# Designing around an exposed phenylalanine on ribulose-phosphate 3-epimerase

One phenylalanine on a target helix dominates this site: a greasy aromatic ring that a binder can surround. It belongs to ribulose-phosphate 3-epimerase from Dictyostelia, an enzyme of the pentose phosphate pathway. The binder is a 64-residue miniprotein. Every structure and every outcome below comes from computation; nothing here was measured at the bench.

Target sequence: MVSNPELMIDDFKNAGANSITFHIEVTEERGITQSVIDKIKAYGMQVAISVKPKTPIESIFPYVKDLDFVLIMTVEPGFGGQSFMSEMMTKVSTLRRKYPNLNIQVDGGLDIKTIEPAAAAGANVVVAGSALFRPDQNPKDTIQFFKDTINKHSPNWK

Starting binder: RRRLRVDPGALVLGNDDDDDDDARSVLLSVDADDDDEPEFIAVFPPSAEDSVRELARRLNAREQ

In silico complex, binder last:
């Protein structure tokens, strides 16, 4: 946990960041979650919160109105490889039911097999790391499949 | 001790009708000292890659 997160926010802005996501656990026990949100917005960056797997999704509800998106991590920290935590999809669907227009981002373990459950739960933004794209594959096909899958489900949220 | 990691080829894909040759983003992750769990993630445009790498080098060296 950073002892002074305001210094990191300055560094990110100065390097050209468009957005900052932080885990609520970094800030909430210290009572600074709202002040961190306010500072990121004051710099003109987008702001998002994520939660660790064991933290209830309800912990972020008071802040959602001030966020540009929410991040749900779908891979356990410290585990290598491609594990996808399908149980995290309950958090996604809870957010989508409560906030029909919220941007919900998922990160970790996403591929052709796992994008469908994420989109069905209500995620509309997907992060895919560079390791997803093997040298012998055409990444445009994978990108298009992800987009098509998300678009198949997004009409159901409105 | 925190560790900063750069992923210069991450894709951030939404459901907007975007143009595609720049779904790519540069991610800078700040991990907690005692595990690989990120505490912060910052997203940068691709044009910032060199600045992000320099920032990561500088901050990682200070945390040594």
């Amino acid at each position: 946990m950073v002892s002074n997160p305001e210094l990191m926010i300055d560094d990110f802005k100065n390097a050209g960041a468009n957005s900052i996501t932080f885990h609520i656990e970094v800030t909430e026990e210290r009572g600074i979650t709202q002040s961190v949100i306010d500072k990121i917005k004051a710099y003109g960056m987008q702001v998002a919160i994520s939660v660790k797997p064991k933290t209830p999704i309800e912990s972020i509800f008071p802040y959602v109105k001030d966020l540009d998106f929410v991040l749900i991590m779908t891979v356990e920290p410290g585990f290598g490889g491609q594990s996808f935590m399908s149980e995290m999809m309950t958090k996604v669907s809870t957010l989508r039911r409560k906030y029909p227009n919220l941007n919900i981002q998922v990160d970790g373990g996403l591929d052709i097999k796992t994008i469908e459950p994420a989109a069905a739960a209500g995620a509309n933004v997907v992060v895919a790391g560079s390791a997803l794209f093997r040298p012998d594959q055409n990444p445009k096909d994978t990108i298009q499949f992800f987009k098509d899958t998300i678009n198949k489900h997004s009409p159901n949220w409105k | 001790r925190r560790r900063l990691r750069v992923d210069p080829g991450a894709l951030v894909l939404g459901n907007d009708d975007d143009d595609d040759d720049d779904a790519r983003s540069v991610l800078l992750s700040v991990d907690a000292d005692d595990d690989d769990e990120p505490e912060f993630i910052a997203v940068f445009p691709p044009s910032a890659e060199d600045s992000v790498r320099e920032l990561a080098r500088r901050l990682n060296a200070r945390e040594q």

The phenylalanine is the target's F12. In the starting model, binder residues L28, V30, F40, A42, F44 and L55 all touch it. Around that greasy center, binder strand 2 pairs with the target backbone at V126 and A128, strand 4 pairs with it at N18, S19, T21 and H23, and binder R58 forms a salt bridge with the target's D11.

Each candidate below changes one or two binder residues in the template, the best design so far.

## F44→Y/L55→T

What happens when F44 on strand 4 becomes tyrosine and L55 on helix 1 becomes threonine?

Result: the candidate ranks far worse, and the template stays. F44 had covered the target's F12, A15, G16 and A17, while L55 touched D11 and F12. The model is unsure how the variant sits, so its new contacts can't be read. Both edits add polarity beside a greasy patch, a plausible cause, but their shares can't be separated.

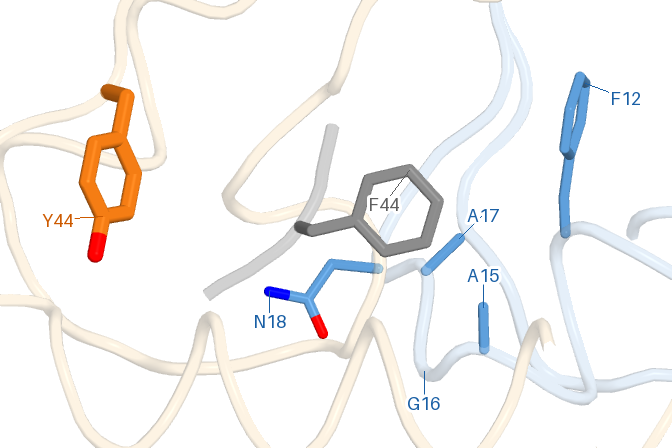
F44→Y with the target's F12, A15, G16, A17 and N18; old side chain gray, new one orange, target residues blue. These views use one predicted model apiece and draw its polar contacts as dashes; a bond that most other predictions lack is treated as absent in the text.

## L28→F

Could a larger, aromatic side chain serve at L28, on strand 3?

Result: the modelled interface deteriorates badly, so leucine stays. L28 rests against the target's F12. With phenylalanine there, no reliable placement emerges. The ring may simply be too big for the space, though without readable contacts that remains a guess.

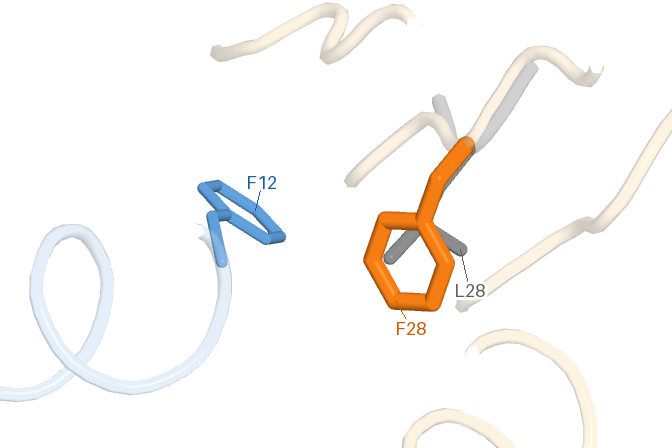
L28→F beside the target's F12.

## F40→N

Does F40, in strand 4, need to be aromatic, or will asparagine do?

Result: the modelled interaction becomes far weaker, and F40 is kept. The phenylalanine lies among the target's V2, F12, F22 and V26, a thoroughly greasy neighborhood. Asparagine is smaller and polar, so it probably can't replace that surface. The variant's own pose is uncertain.

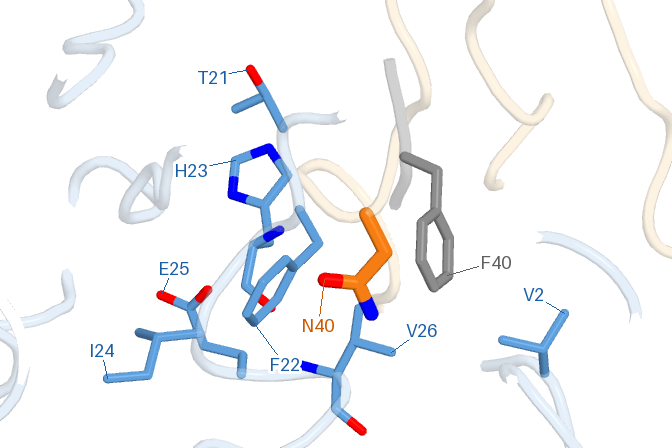
F40→N among the target's V2, T21, F22, H23, I24, E25 and V26.

## E39→I

Next door on strand 4, can the charged E39 give way to isoleucine?

Result: this candidate ranks worse, and the template is unchanged. E39 pairs through its backbone with the target's H23 and also lies against V26. A greasy side chain might seem welcome near V26, yet the prediction disagrees. With no trustworthy pose for I39, the contacts don't say why.

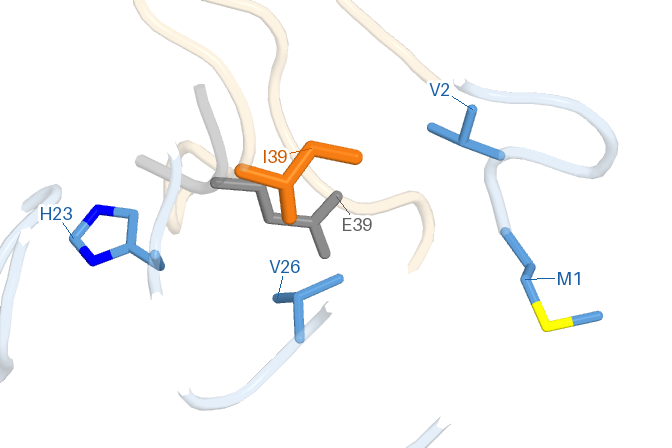
E39→I with the target's M1, V2, H23 and V26.

## E39→F/F44→Y

What if E39 becomes phenylalanine while F44, on the same strand, becomes tyrosine?

Result: the modelled interface deteriorates, and neither edit is carried forward. This pose is readable. F39 keeps the backbone pairing with the target's H23 and the contact with V26, and adds P5. Y44 still touches A15, G16 and A17 but loses F12. Elsewhere, L11 trades F133 for L132, and F40 trades V26 for I9. The lost F12 contact may contribute, but the pair can't be untangled.

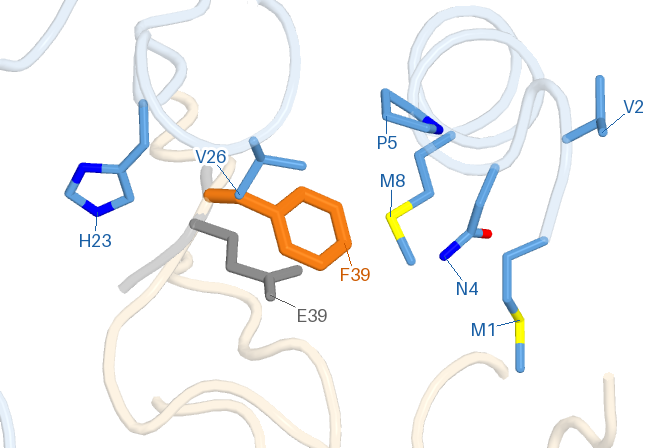
E39→F with the target's M1, V2, N4, P5, M8, H23 and V26.

## R2→Y/F44→M

Can R2 on strand 1 become tyrosine while F44 on strand 4 becomes methionine?

Result: the candidate ranks far worse; both original residues remain. R2 had touched the target's V2, and F44 the patch from F12 to A17. Neither replacement has a dependable placement. Methionine is greasy but not aromatic, so losing the ring may matter, although R2→Y could share the blame.

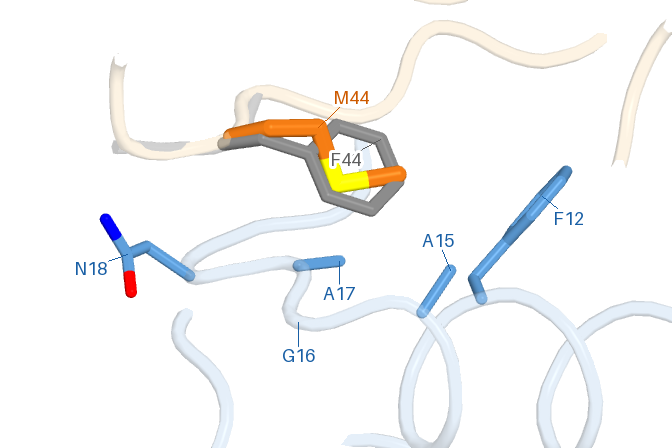
F44→M with the target's F12, A15, G16, A17 and N18.

## F40→W

Does a bigger aromatic side chain suit position 40 of strand 4?

Result: the modelled interface improves, and W40 enters the template. F40 met the target's V2, F12, F22 and V26. Tryptophan gives up V2, keeps the other three and adds P5, M8, I20 and V36. Its larger aromatic surface probably covers more of this greasy pocket. The gain comes even though R58 loses its salt bridge with the target's D11.

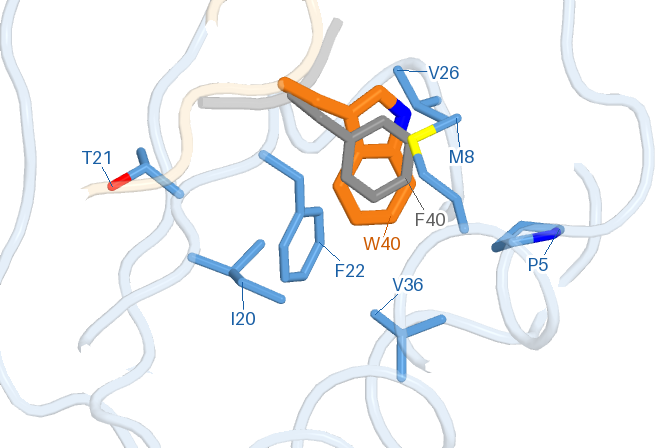
F40→W with the target's P5, M8, I20, T21, F22, V26 and V36.

## L13→M/L28→Y

How does the new template take methionine at L13, on strand 2, together with tyrosine at L28, on strand 3?

Result: the modelled interaction gets much weaker, and both leucines stay. L13 pairs through its backbone with the target's V126 and its side chain meets I143 and F146; L28 meets F12. No clear pose replaces these. Tyrosine brings a larger, partly polar ring to F12, which may hurt, but L13→M can't be cleared.

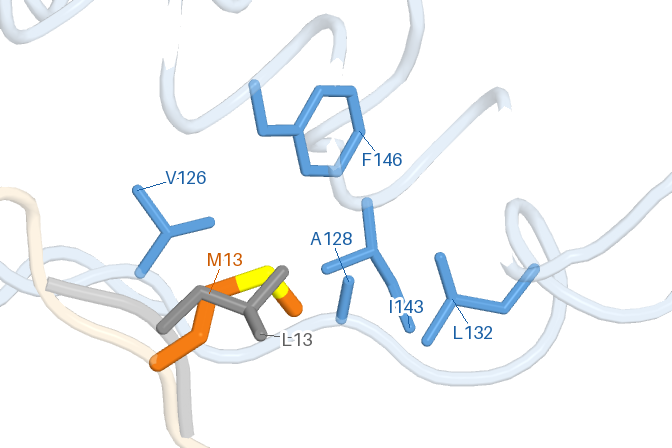
L13→M with the target's V126, A128, L132, I143 and F146.

## R2→E/A42→E

Will glutamate work at both R2, on strand 1, and A42, on strand 4?

Result: far worse in rank, so neither edit is kept. In the template, R2 touches the target's M1 and A42 sits against F12. The variant's pose is too uncertain to read. A charged, larger side chain in alanine's place beside F12 is a likely problem, while R2→E also reverses a charge; the two effects remain mixed.

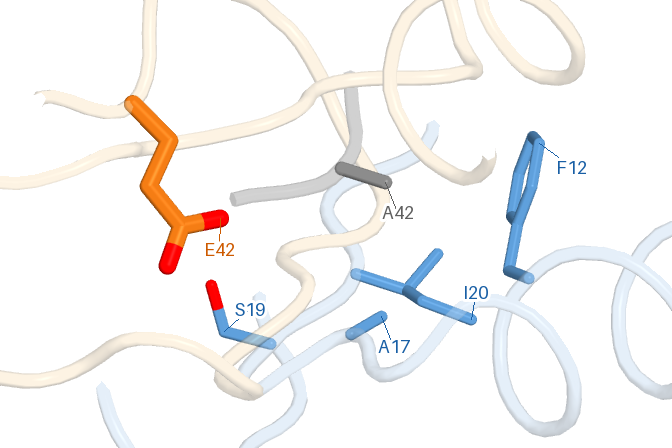
A42→E with the target's F12, A17, S19 and I20.

## L28→I/E37→Q

Are two gentler swaps tolerated, isoleucine at L28 on strand 3 and glutamine at E37 in a loop?

Result: the candidate ranks worse, and the template holds. I28 still contacts the target's F12, as L28 did. E37 had rested against H23; Q37 makes only glancing contact with H23, K52, P53, M73 and V75. W40 also loses its contact with F12. That loss is a reasonable suspect, but which edit causes it is unclear.

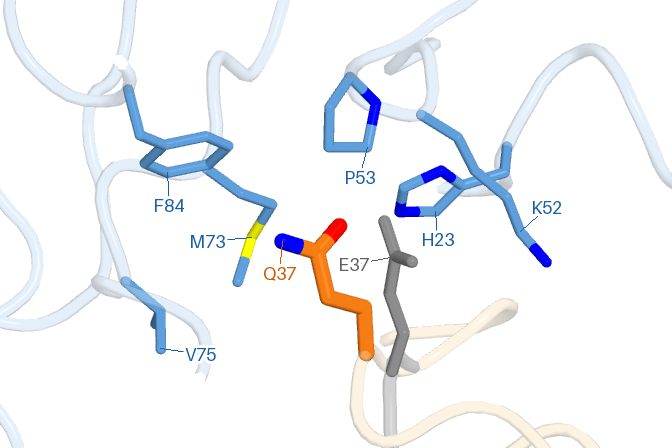
E37→Q with the target's H23, K52, P53, M73, V75 and F84.

## L11→V/L55→S

Can L11 on strand 2 shrink to valine while L55 on helix 1 becomes serine?

Result: the modelled interface deteriorates severely, and both leucines are retained. L11 pairs through its backbone with the target's A128 and covers F133 and I143; L55 lies on D11 and F12. The variant has no well-defined pose. Both edits remove greasy bulk, which probably costs something, in proportions unknown.

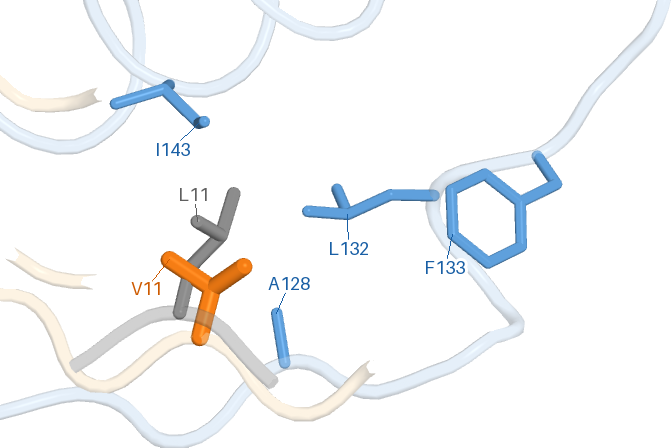
L11→V with the target's A128, L132, F133 and I143.

## N15→D

Does a negative charge at N15, in the loop after strand 2, change anything?

Result: the candidate ranks about level with the template, which keeps N15. Asparagine had touched the target's I150, whereas D15 has no lasting contact. Meanwhile, R58 regains its salt bridge with the target's D11. One small loss and one gain may roughly cancel.

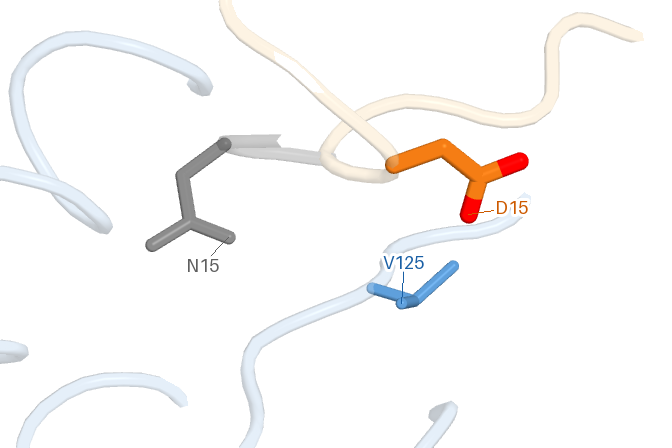
N15→D near the target's V125.

## L13→I

What does isoleucine do at L13, on strand 2?

Result: the candidate ranks better, and I13 joins W40 in the template. The backbone pairing with the target's V126 survives, as do the contacts with I143 and F146, and K147 is added. N15 also gains a hydrogen bond to N151. Isoleucine matches leucine in size and greasiness, so the swap plausibly preserves the old contacts while allowing a little more.

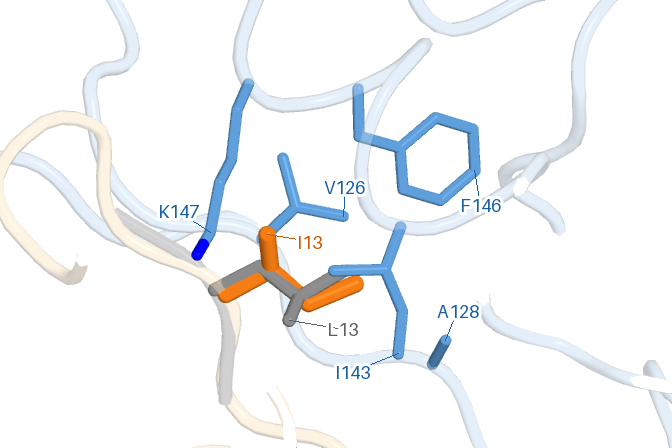
L13→I with the target's V126, A128, I143, F146 and K147.

## D17→T/P38→I

Do two loop residues, D17 and P38, accept threonine and isoleucine?

Result: there is no real change in rank, and the template keeps D17 and P38. Before and after, the backbone at position 17 hydrogen-bonds to the target's K147, and the backbone at 38 to H23. W40 swaps V36 for I9. Since the listed bonds use the binder's backbone, the side chains may matter little here.

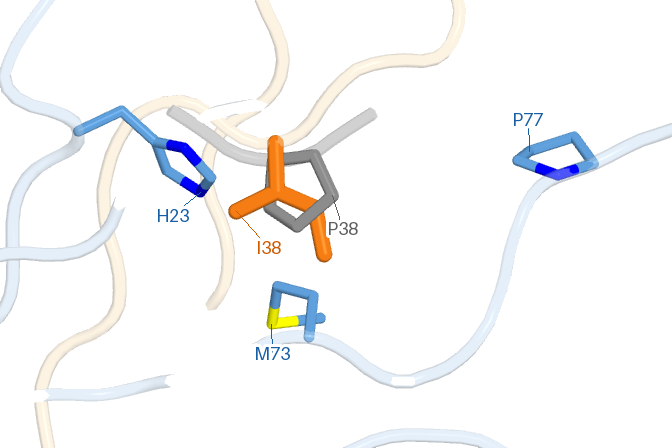
P38→I with the target's H23, M73 and P77.

## A42→T/P45→M

Can A42 on strand 4 grow to threonine while P45, in the following loop, becomes methionine?

Result: the modelled interaction becomes far weaker, and both edits are dropped. A42 sits against the target's F12, while P45 only grazes G16 and N18. The variant settles into no reliable pose. Threonine is larger and more polar than alanine, a likely handicap beside F12, but P45→M may contribute.

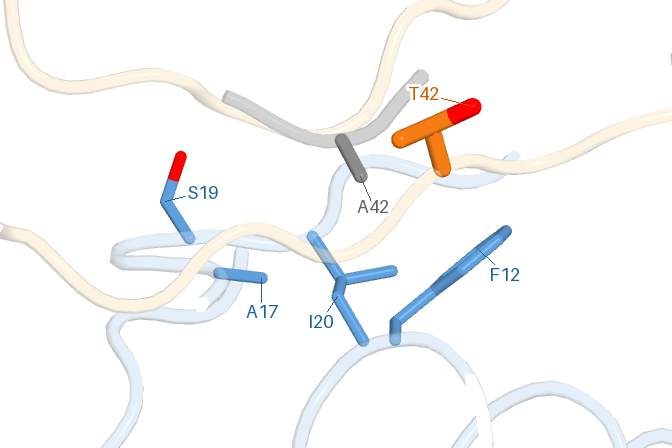
A42→T with the target's F12, A17, S19 and I20.

## S29→R/V43→T

What do arginine at S29, on strand 3, and threonine at V43, on strand 4, bring together?

Result: the modelled interface improves, and both edits are carried forward. S29 had no lasting contact; R29 forms a salt bridge with the target's D107. T43 keeps the backbone pairing with N18 and S19 and adds a hydrogen bond to S19. Other contacts shift too: E37 gains a hydrogen bond to S3, while D7 loses its bonds to S130 and N15 its bond to N151. Opposite charges and a new polar match fit the gain, but the two edits' shares are unknown.

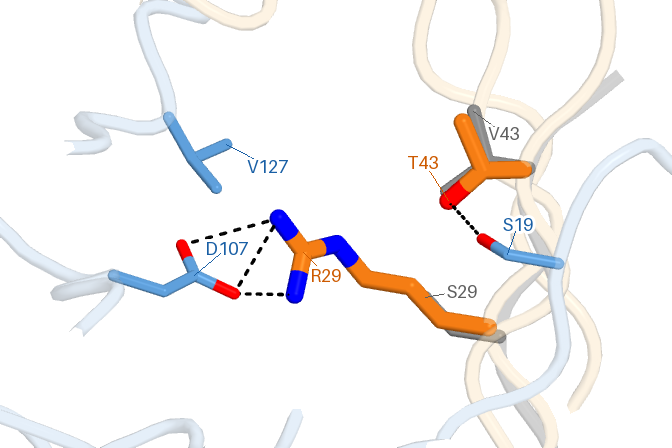
S29→R and V43→T with the target's S19, D107 and V127.

## The best design

The overall best carries F40→W, L13→I, S29→R and V43→T, and ranks far better than the start.

Final binder: RRRLRVDPGALVIGNDDDDDDDARSVLLRVDADDDDEPEWIATFPPSAEDSVRELARRLNAREQ

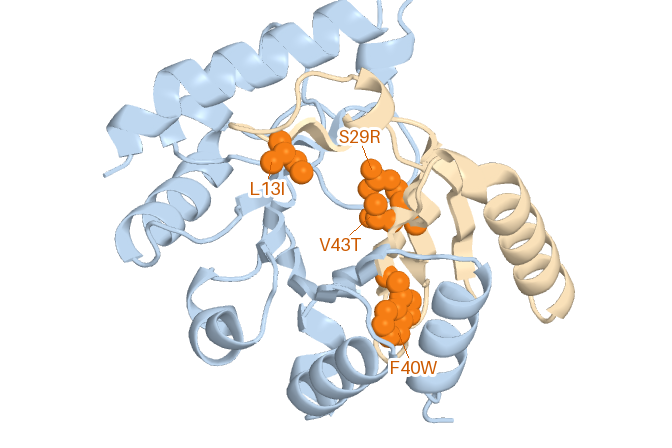
The whole final complex, target pale blue and binder pale orange, with side chains that differ from the start as orange spheres.

## What this target wants from a binder

The predictions favor a greasy cluster around the target's F12. Position 40 carries much of it and wants a large aromatic: tryptophan ranks above phenylalanine, and asparagine far below. Leucine is the best residue tried at 28; phenylalanine alone is much worse there. Alanine at 42, phenylalanine at 44 and leucine at 55 also look worth keeping, though their replacements were tested only in pairs.

Along strand 2, isoleucine at 13 is favored over leucine. The reason is less settled, because in the final model V12, not I13, pairs with the target's V126. Leucine at 11 outranks valine only in a paired test.

At the rim, charge and polarity can help where they have a partner: R29 with D107, T43 with S19. Glutamate at 39 is better kept than isoleucine, and in the final model it forms a salt bridge with K52. Loop positions 15, 17 and 38 appear tolerant of the edits tried. What the predictions advise against is polar or shrunken side chains in the greasy center, and added bulk or charge where a small residue already fits against F12.